# Mutating a minibinder against a methyl-accepting chemotaxis protein

The target was a methyl-accepting chemotaxis protein from Bdellovibrionota, possibly a single domain of it.

Target sequence: MGMDKSILIVVSMFALSAQAEEACTKEQAKAAVEKVCKEIETKGDGALEMIQAYRFCGSNYVWVQDSEVSMVIHPIKPKLNKTSLKENKDENGKALFVEFDKTAKASKDGGWVDYVWPKPGAEKATDKISFVKKCGGAKNWIAGSGVWK

Starting binder sequence: QQRQQLRQQLRQQGFDDLEDLLSYYEYLQMIIQRRRNARNAANNNNQQQQQAAAEEEEIEQALQQQLQMAKQMLQQLVAEDDDEEAESVRRRLQ

All structures and outcomes described here were computed predictions for the binding interface, not measurements.

## Asparagine in place of Leu28

Leu28, in the binder's second helix, rested against the target's Gln52. This mutant was predicted to bind more tightly than the starting design and became the reference, the best design so far. Asn28 hydrogen-bonded to Gln52, which probably suited that polar amide better than a hydrocarbon neighbor had. Other contacts also changed, with the binder's Gln66 losing its bond to the same side chain.

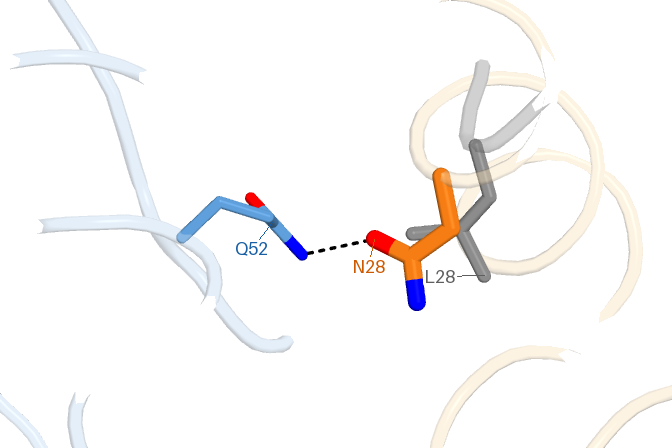
Asparagine in place of Leu28 beside the target's Gln52, with the old side chain gray, the new one orange and target residues blue. The close-ups each come from a single predicted structure, whose polar contacts are dashed; the discussion ignores those that don't recur across predictions.

## Glutamine in place of Phe15, valine in place of Tyr27

The binder's loop residue Phe15 lay against the target's Ile76, while Tyr27, in helix 2, covered the target's Gln52, Ile73 and Pro78. Predicted affinity fell below that of the reference. Gln15 hydrogen-bonded to the Ile76 backbone, and Val27 fell short of Ile73. Both mutations removed aromatic packing, so either could have been responsible.

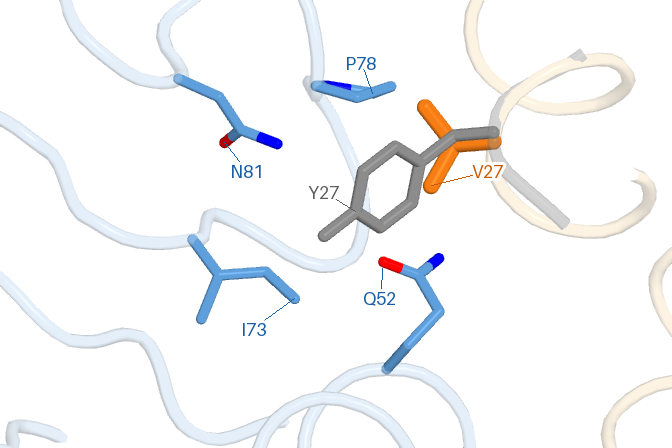
Valine in place of Tyr27, with the target's Gln52, Ile73, Pro78 and Asn81.

## Lysine in place of Arg34

Arg34, in binder helix 2, had no lasting contact with the target. In the model, this mutant looked about as good as the reference and was not kept. Lysine preserved the charge and likewise made no steady contact.

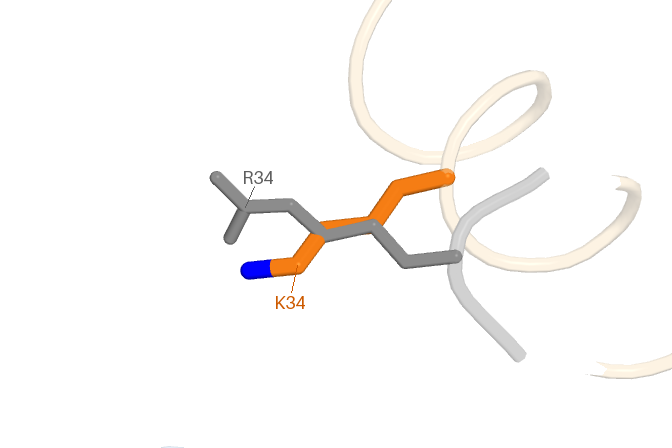
Lysine in place of Arg34, with no target residue near enough to show.

## Glutamate in place of both Gln61 and Ala79

Neither Gln61, in binder helix 3, nor Ala79, in a binder loop, engaged the target. The pair left predicted binding essentially unaltered and was set aside. Both glutamates stayed clear of the target, presumably leaving their charges to the solvent.

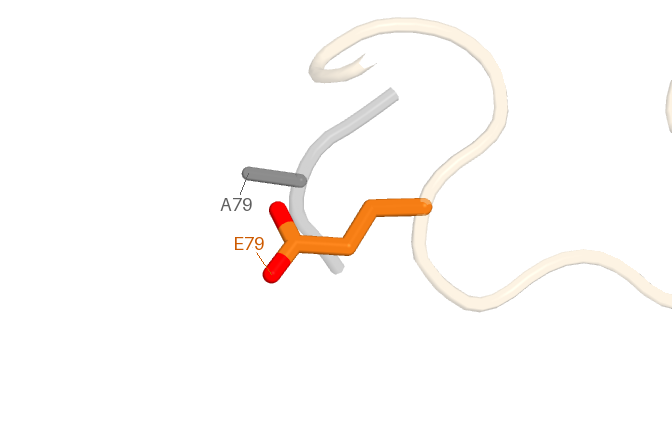
Glutamate in place of Ala79, with no target residue close by.

## Asparagine in place of Ser23

Ser23, in binder helix 2, sat against the target's Lys79. Taken alone, this mutation was predicted to loosen binding relative to the reference. Asn23 only grazed the target's Pro78 and Lys79, and the binder's Gln66 lost a hydrogen bond to the target's Gln52 backbone. The smaller serine apparently fitted better.

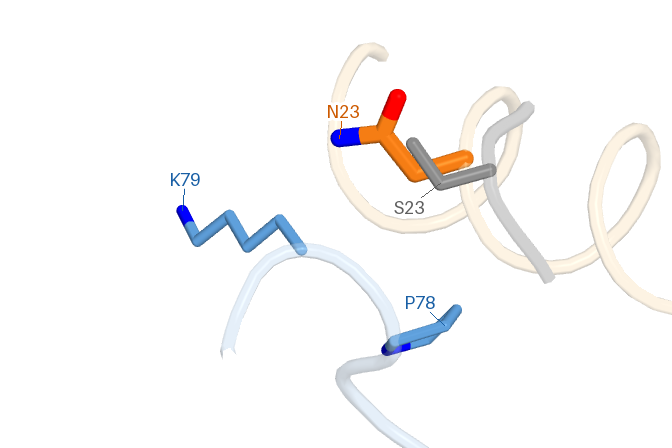
Asparagine in place of Ser23, near the target's Pro78 and Lys79.

## Asparagine in place of Leu63

Leu63, in binder helix 3, packed against the target's Gln52 and Ala53. This mutant's computed affinity was far lower than the reference's. Asn63 merely brushed those residues and the target's Glu49. Although the same exchange had helped at position 28, this site seemed to need a nonpolar side chain to cover the alanine.

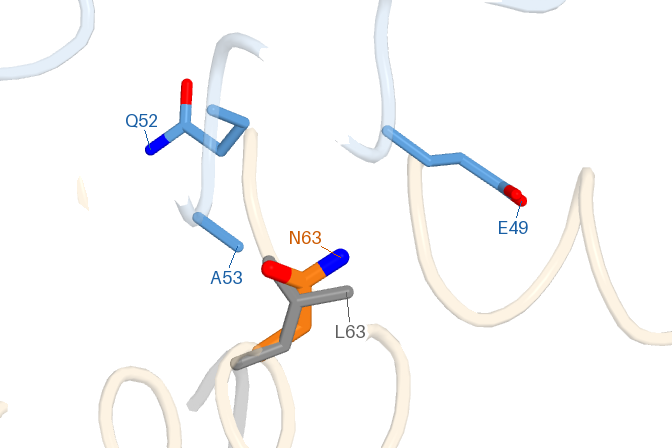
Asparagine in place of Leu63, with the target's Glu49, Gln52 and Ala53.

## Aspartate in place of Leu6, proline in place of Gln47

Leu6, in binder helix 1, and Gln47, in helix 3, had no steady target contacts. The double mutant looked like an improvement in the prediction and became the reference, retaining Asn28. Neither new residue engaged the target, so the contacts did not explain the gain, and neither mutation could be credited separately.

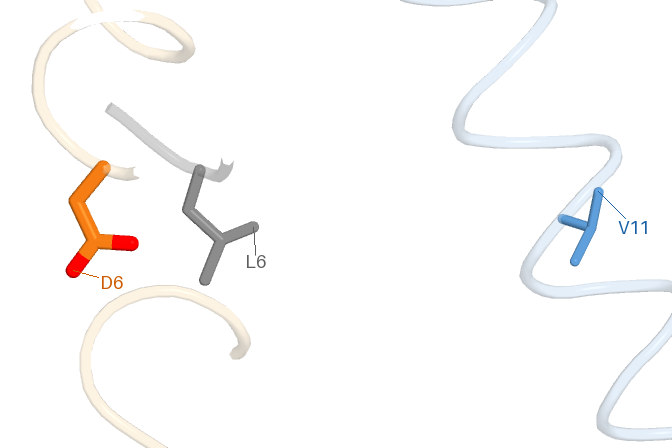
Aspartate in place of Leu6, with the target's Val11.

## Asparagine in place of Tyr27

The binder's Tyr27 still spanned the target's Gln52, Ile73 and Pro78. This mutation produced much weaker predicted binding, and the mutant could not be placed reliably on the target. A short, polar amide probably could not replace the broad ring over isoleucine and proline.

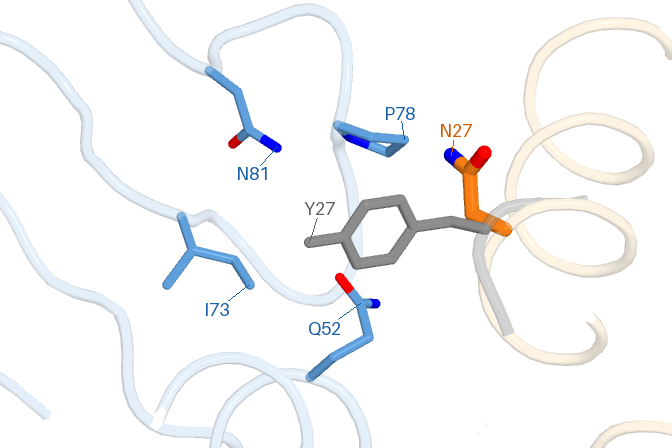
Asparagine in place of Tyr27, with the target's Gln52, Ile73, Pro78 and Asn81.

## Aspartate in place of Glu19, asparagine in place of Ser23

Glu19 and Ser23, a turn apart in binder helix 2, both touched the target's Lys79. The mutant was expected to bind less tightly than the reference. It adopted a different pose, in which neither new residue held the target. Asn23 had already been unfavorable alone, so the shorter acid was not necessarily to blame.

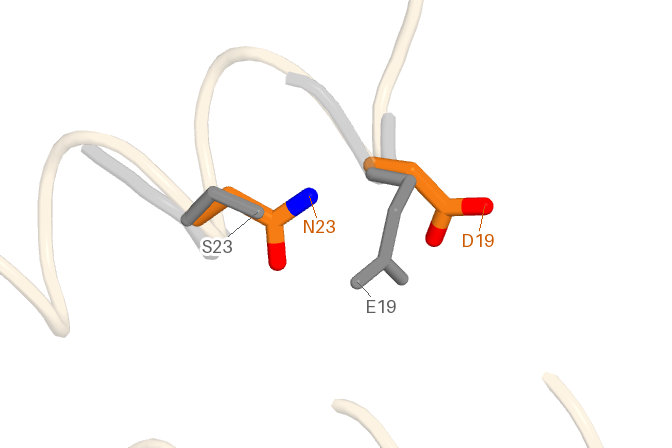
Aspartate in place of Glu19 and asparagine in place of Ser23, with the old binder superimposed on the new pose and no target residue nearby.

## Leucine in place of Tyr27, tryptophan in place of Ala62

The binder's Tyr27 lay across the target's Gln52, Ile73 and Pro78, whereas Ala62, in helix 3, scarcely reached the target's Ala53. Modelled affinity dropped far below the reference's, and no dependable pose emerged. Leucine may have covered too little surface, tryptophan may have crowded the interface, or both.

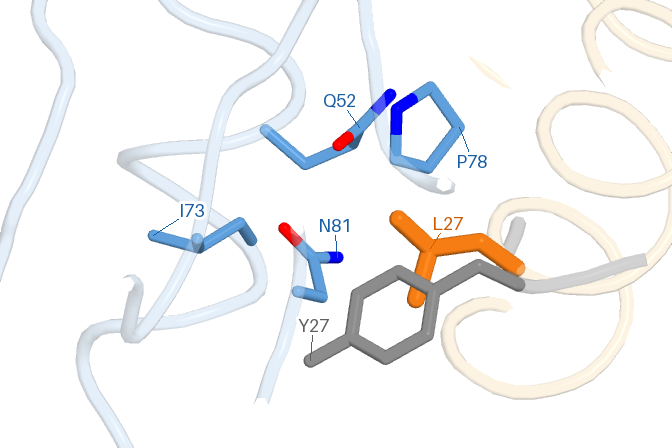
Leucine in place of Tyr27, with the target's Gln52, Ile73, Pro78 and Asn81.

## Glutamate in place of Arg35

Arg35, in binder helix 2, packed against the target's Glu49 and formed a salt bridge with it. The charge reversal looked roughly neutral in the prediction and was not kept. Glu35 still touched Glu49, and the binder's Arg34 gained contacts with the target's Glu49 and Asp45 backbone. The salt bridge appeared dispensable, perhaps because this neighbor compensated.

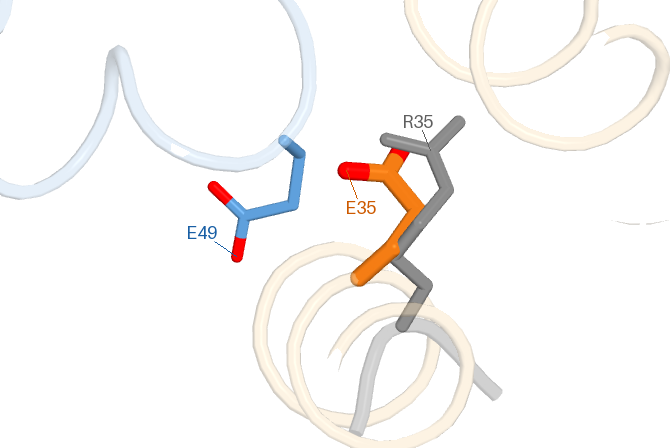
Glutamate in place of Arg35, beside the target's Glu49.

## Methionine in place of Gln66

Gln66, in binder helix 3, hydrogen-bonded to the target's backbone at Gln52 and Ala53. The mutation produced little change in predicted binding, and the reference stood. The pose shifted, with Met66 meeting the target's Phe14 while the binder's Phe15, Asp16 and Ser23 lost contacts. New nonpolar packing may have offset those losses.

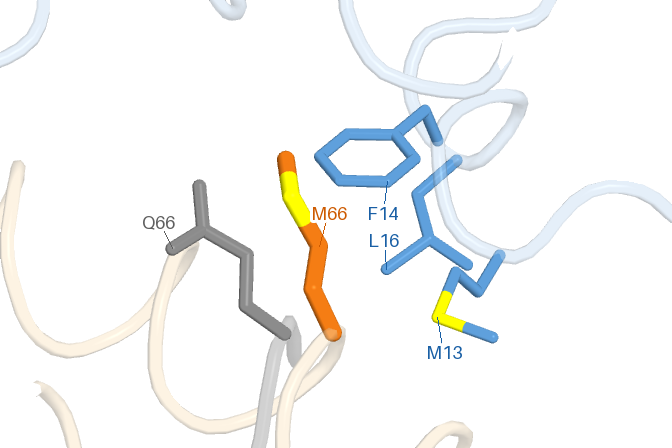
Methionine in place of Gln66 near the target's Met13, Phe14 and Leu16, with the old binder superimposed on the new pose.

## Phenylalanine in place of Asn28, leucine in place of Ile59

The binder's Asn28 hydrogen-bonded to the target's Gln52, and Ile59, in helix 3, rested on the target's Glu49 and Met50. The mutant was predicted to bind far less tightly than the reference, and its placement was uncertain. Phenylalanine added bulk and could not supply the hydrogen bond, but leucine's different branching may also have mattered.

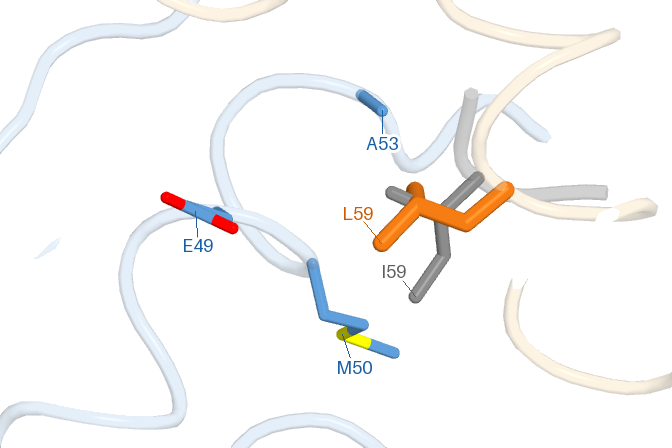
Leucine in place of Ile59, with the target's Glu49, Met50 and Ala53.

## Glutamate in place of Asp16, lysine in place of Glu19

The binder's loop residue Asp16 formed a salt bridge with the target's Lys77, and Glu19 touched the target's Lys79. Computed affinity was much lower than for the reference. In a shifted pose, Glu16 hardly reached Lys77, while Lys19 and the binder's Ser23 lost hold of Lys79. Repulsion between lysines was plausible, though the longer acid could also have contributed.

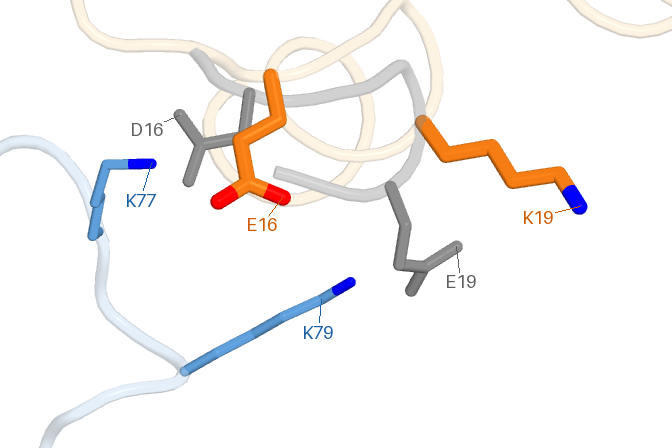
Glutamate in place of Asp16 and lysine in place of Glu19, with the target's Lys77 and Lys79.

## Phenylalanine in place of Gly14, isoleucine in place of Leu63

Gly14, in a binder loop, lightly touched the target's Ile76 and Lys77, while Leu63 covered the target's Gln52 and Ala53. The prediction made this mutant look like a large step backward, with no trustworthy pose. The loop may have needed glycine's flexibility, or isoleucine may have fitted poorly in the helix.

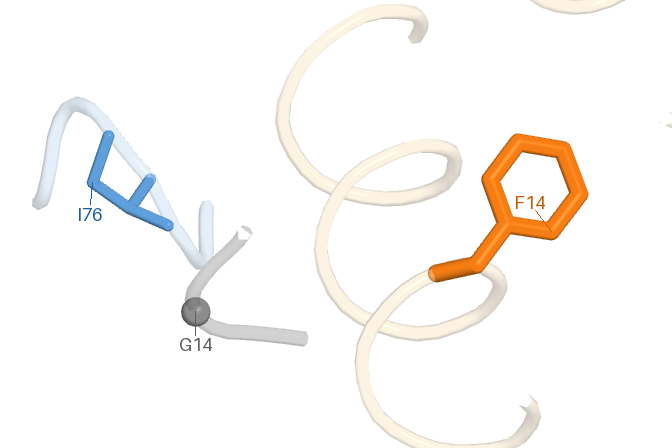
Phenylalanine in place of Gly14 near the target's Ile76, with the mutant superimposed on the earlier pose.

## Lysine in place of Glu19

The binder's Glu19, which lay against the target's Lys79, was now changed alone. The result was much weaker predicted binding than the reference's. The binder took a different pose, and Lys19 found no steady partner. This mutation was thus sufficient for a large loss, probably because it brought positive charge toward the target's lysines.

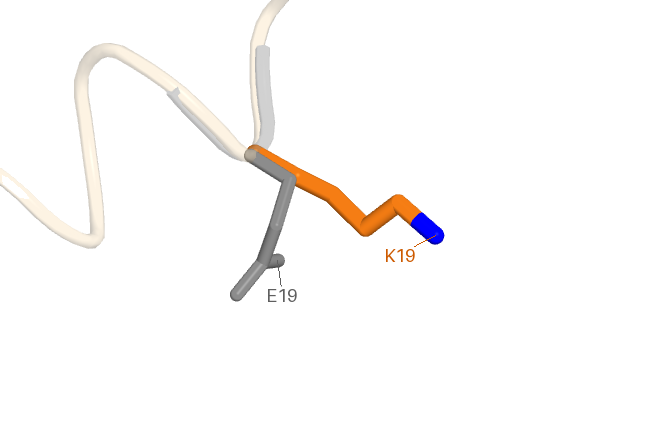
Lysine in place of Glu19, with the old binder superimposed on the new pose and no target residue within range.

## Tyrosine in place of Asn28, asparagine in place of Ile59

The binder's Asn28 bonded to the target's Gln52, and Ile59 contacted the target's Glu49 and Met50. This mutant was expected to bind far more weakly than the reference, and no convincing pose was found. A ring at position 28 again accompanied a large loss, but Asn59 also removed nonpolar surface, so the cause remained open.

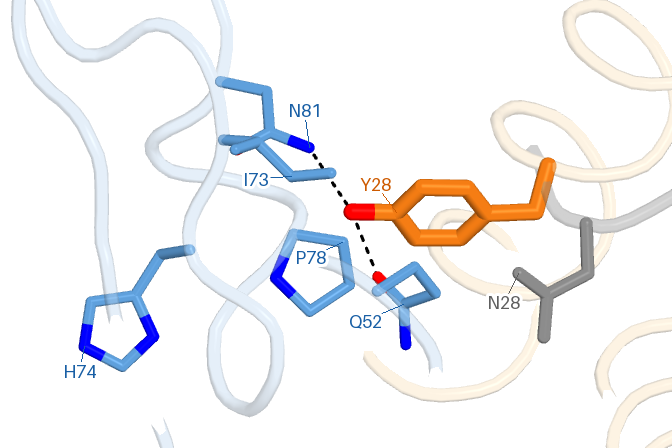
Tyrosine in place of Asn28, with the target's Gln52, Ile73, His74, Pro78 and Asn81.

## Asparagine in place of Asp20, methionine in place of Arg35

In binder helix 2, Asp20 formed a salt bridge with the target's Lys79, and Arg35 formed one with the target's Glu49. Predicted affinity rose above the reference's, and both mutations were kept. Asn20 hydrogen-bonded to the target's Ile76 backbone, and Met35 preserved the packing against Glu49. The binder's Glu19 took over the bridge to Lys79, and its Arg11 gained one with the target's Glu123. These replacements may have outweighed the lost bridges, although neither mutation was tested alone.

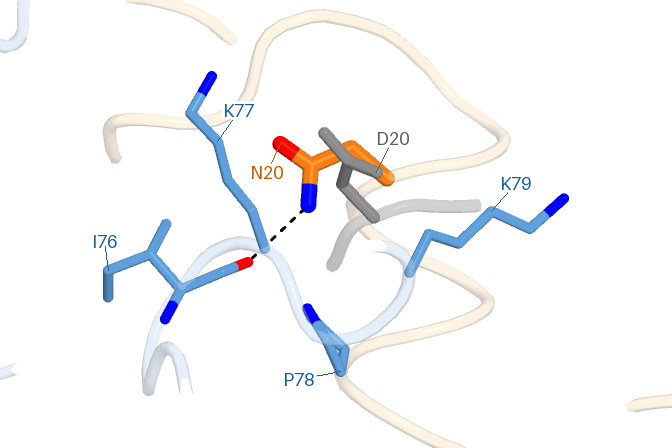
Asparagine in place of Asp20, with the target's Ile76, Lys77, Pro78 and Lys79.

## What the predictions favored for this target

That last mutant was the best overall, with a confidently modelled interface and far better predicted binding than the starting design. It carried the mutations to Asp6, Asn20, Asn28, Met35 and Pro47.

Final binder sequence: QQRQQDRQQLRQQGFDDLENLLSYYEYNQMIIQRMRNARNAANNNNPQQQQAAAEEEEIEQALQQQLQMAKQMLQQLVAEDDDEEAESVRRRLQ

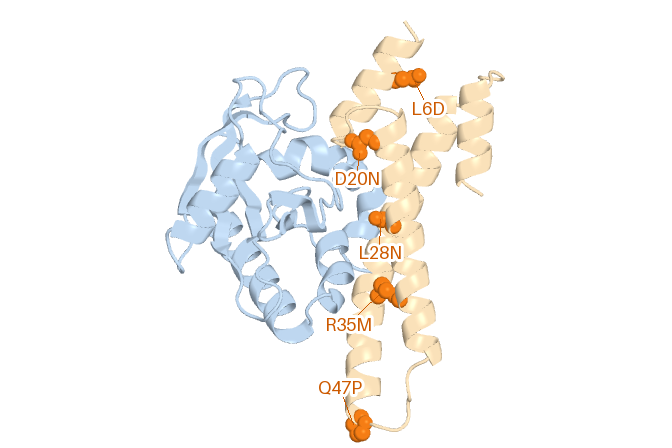
The final complex, with the target pale blue, the binder pale orange and the mutated side chains as orange spheres.

The predictions favored an aromatic ring at binder position 27, across the target's Gln52, Ile73 and Pro78, and leucine at 63, over Gln52 and Ala53. They preferred a small hydrogen-bonding amide at 28 and serine at 23. The binder's Phe15, Tyr24 and Ile59 supplied further packing, though none was changed alone.

Opposite the target's Lys77 and Lys79, the best model placed acids at binder positions 16 and 19, with a neutral amide at 20 reaching the target's backbone. Position 35 needed no positive charge, and 66 tolerated methionine.

The clearest things to avoid, by these predictions, were lysine at binder position 19 and asparagine at 23, 27 or 63. Bulky rings at 14, 28 and 62 were also suspect, but had been tried only alongside other mutations.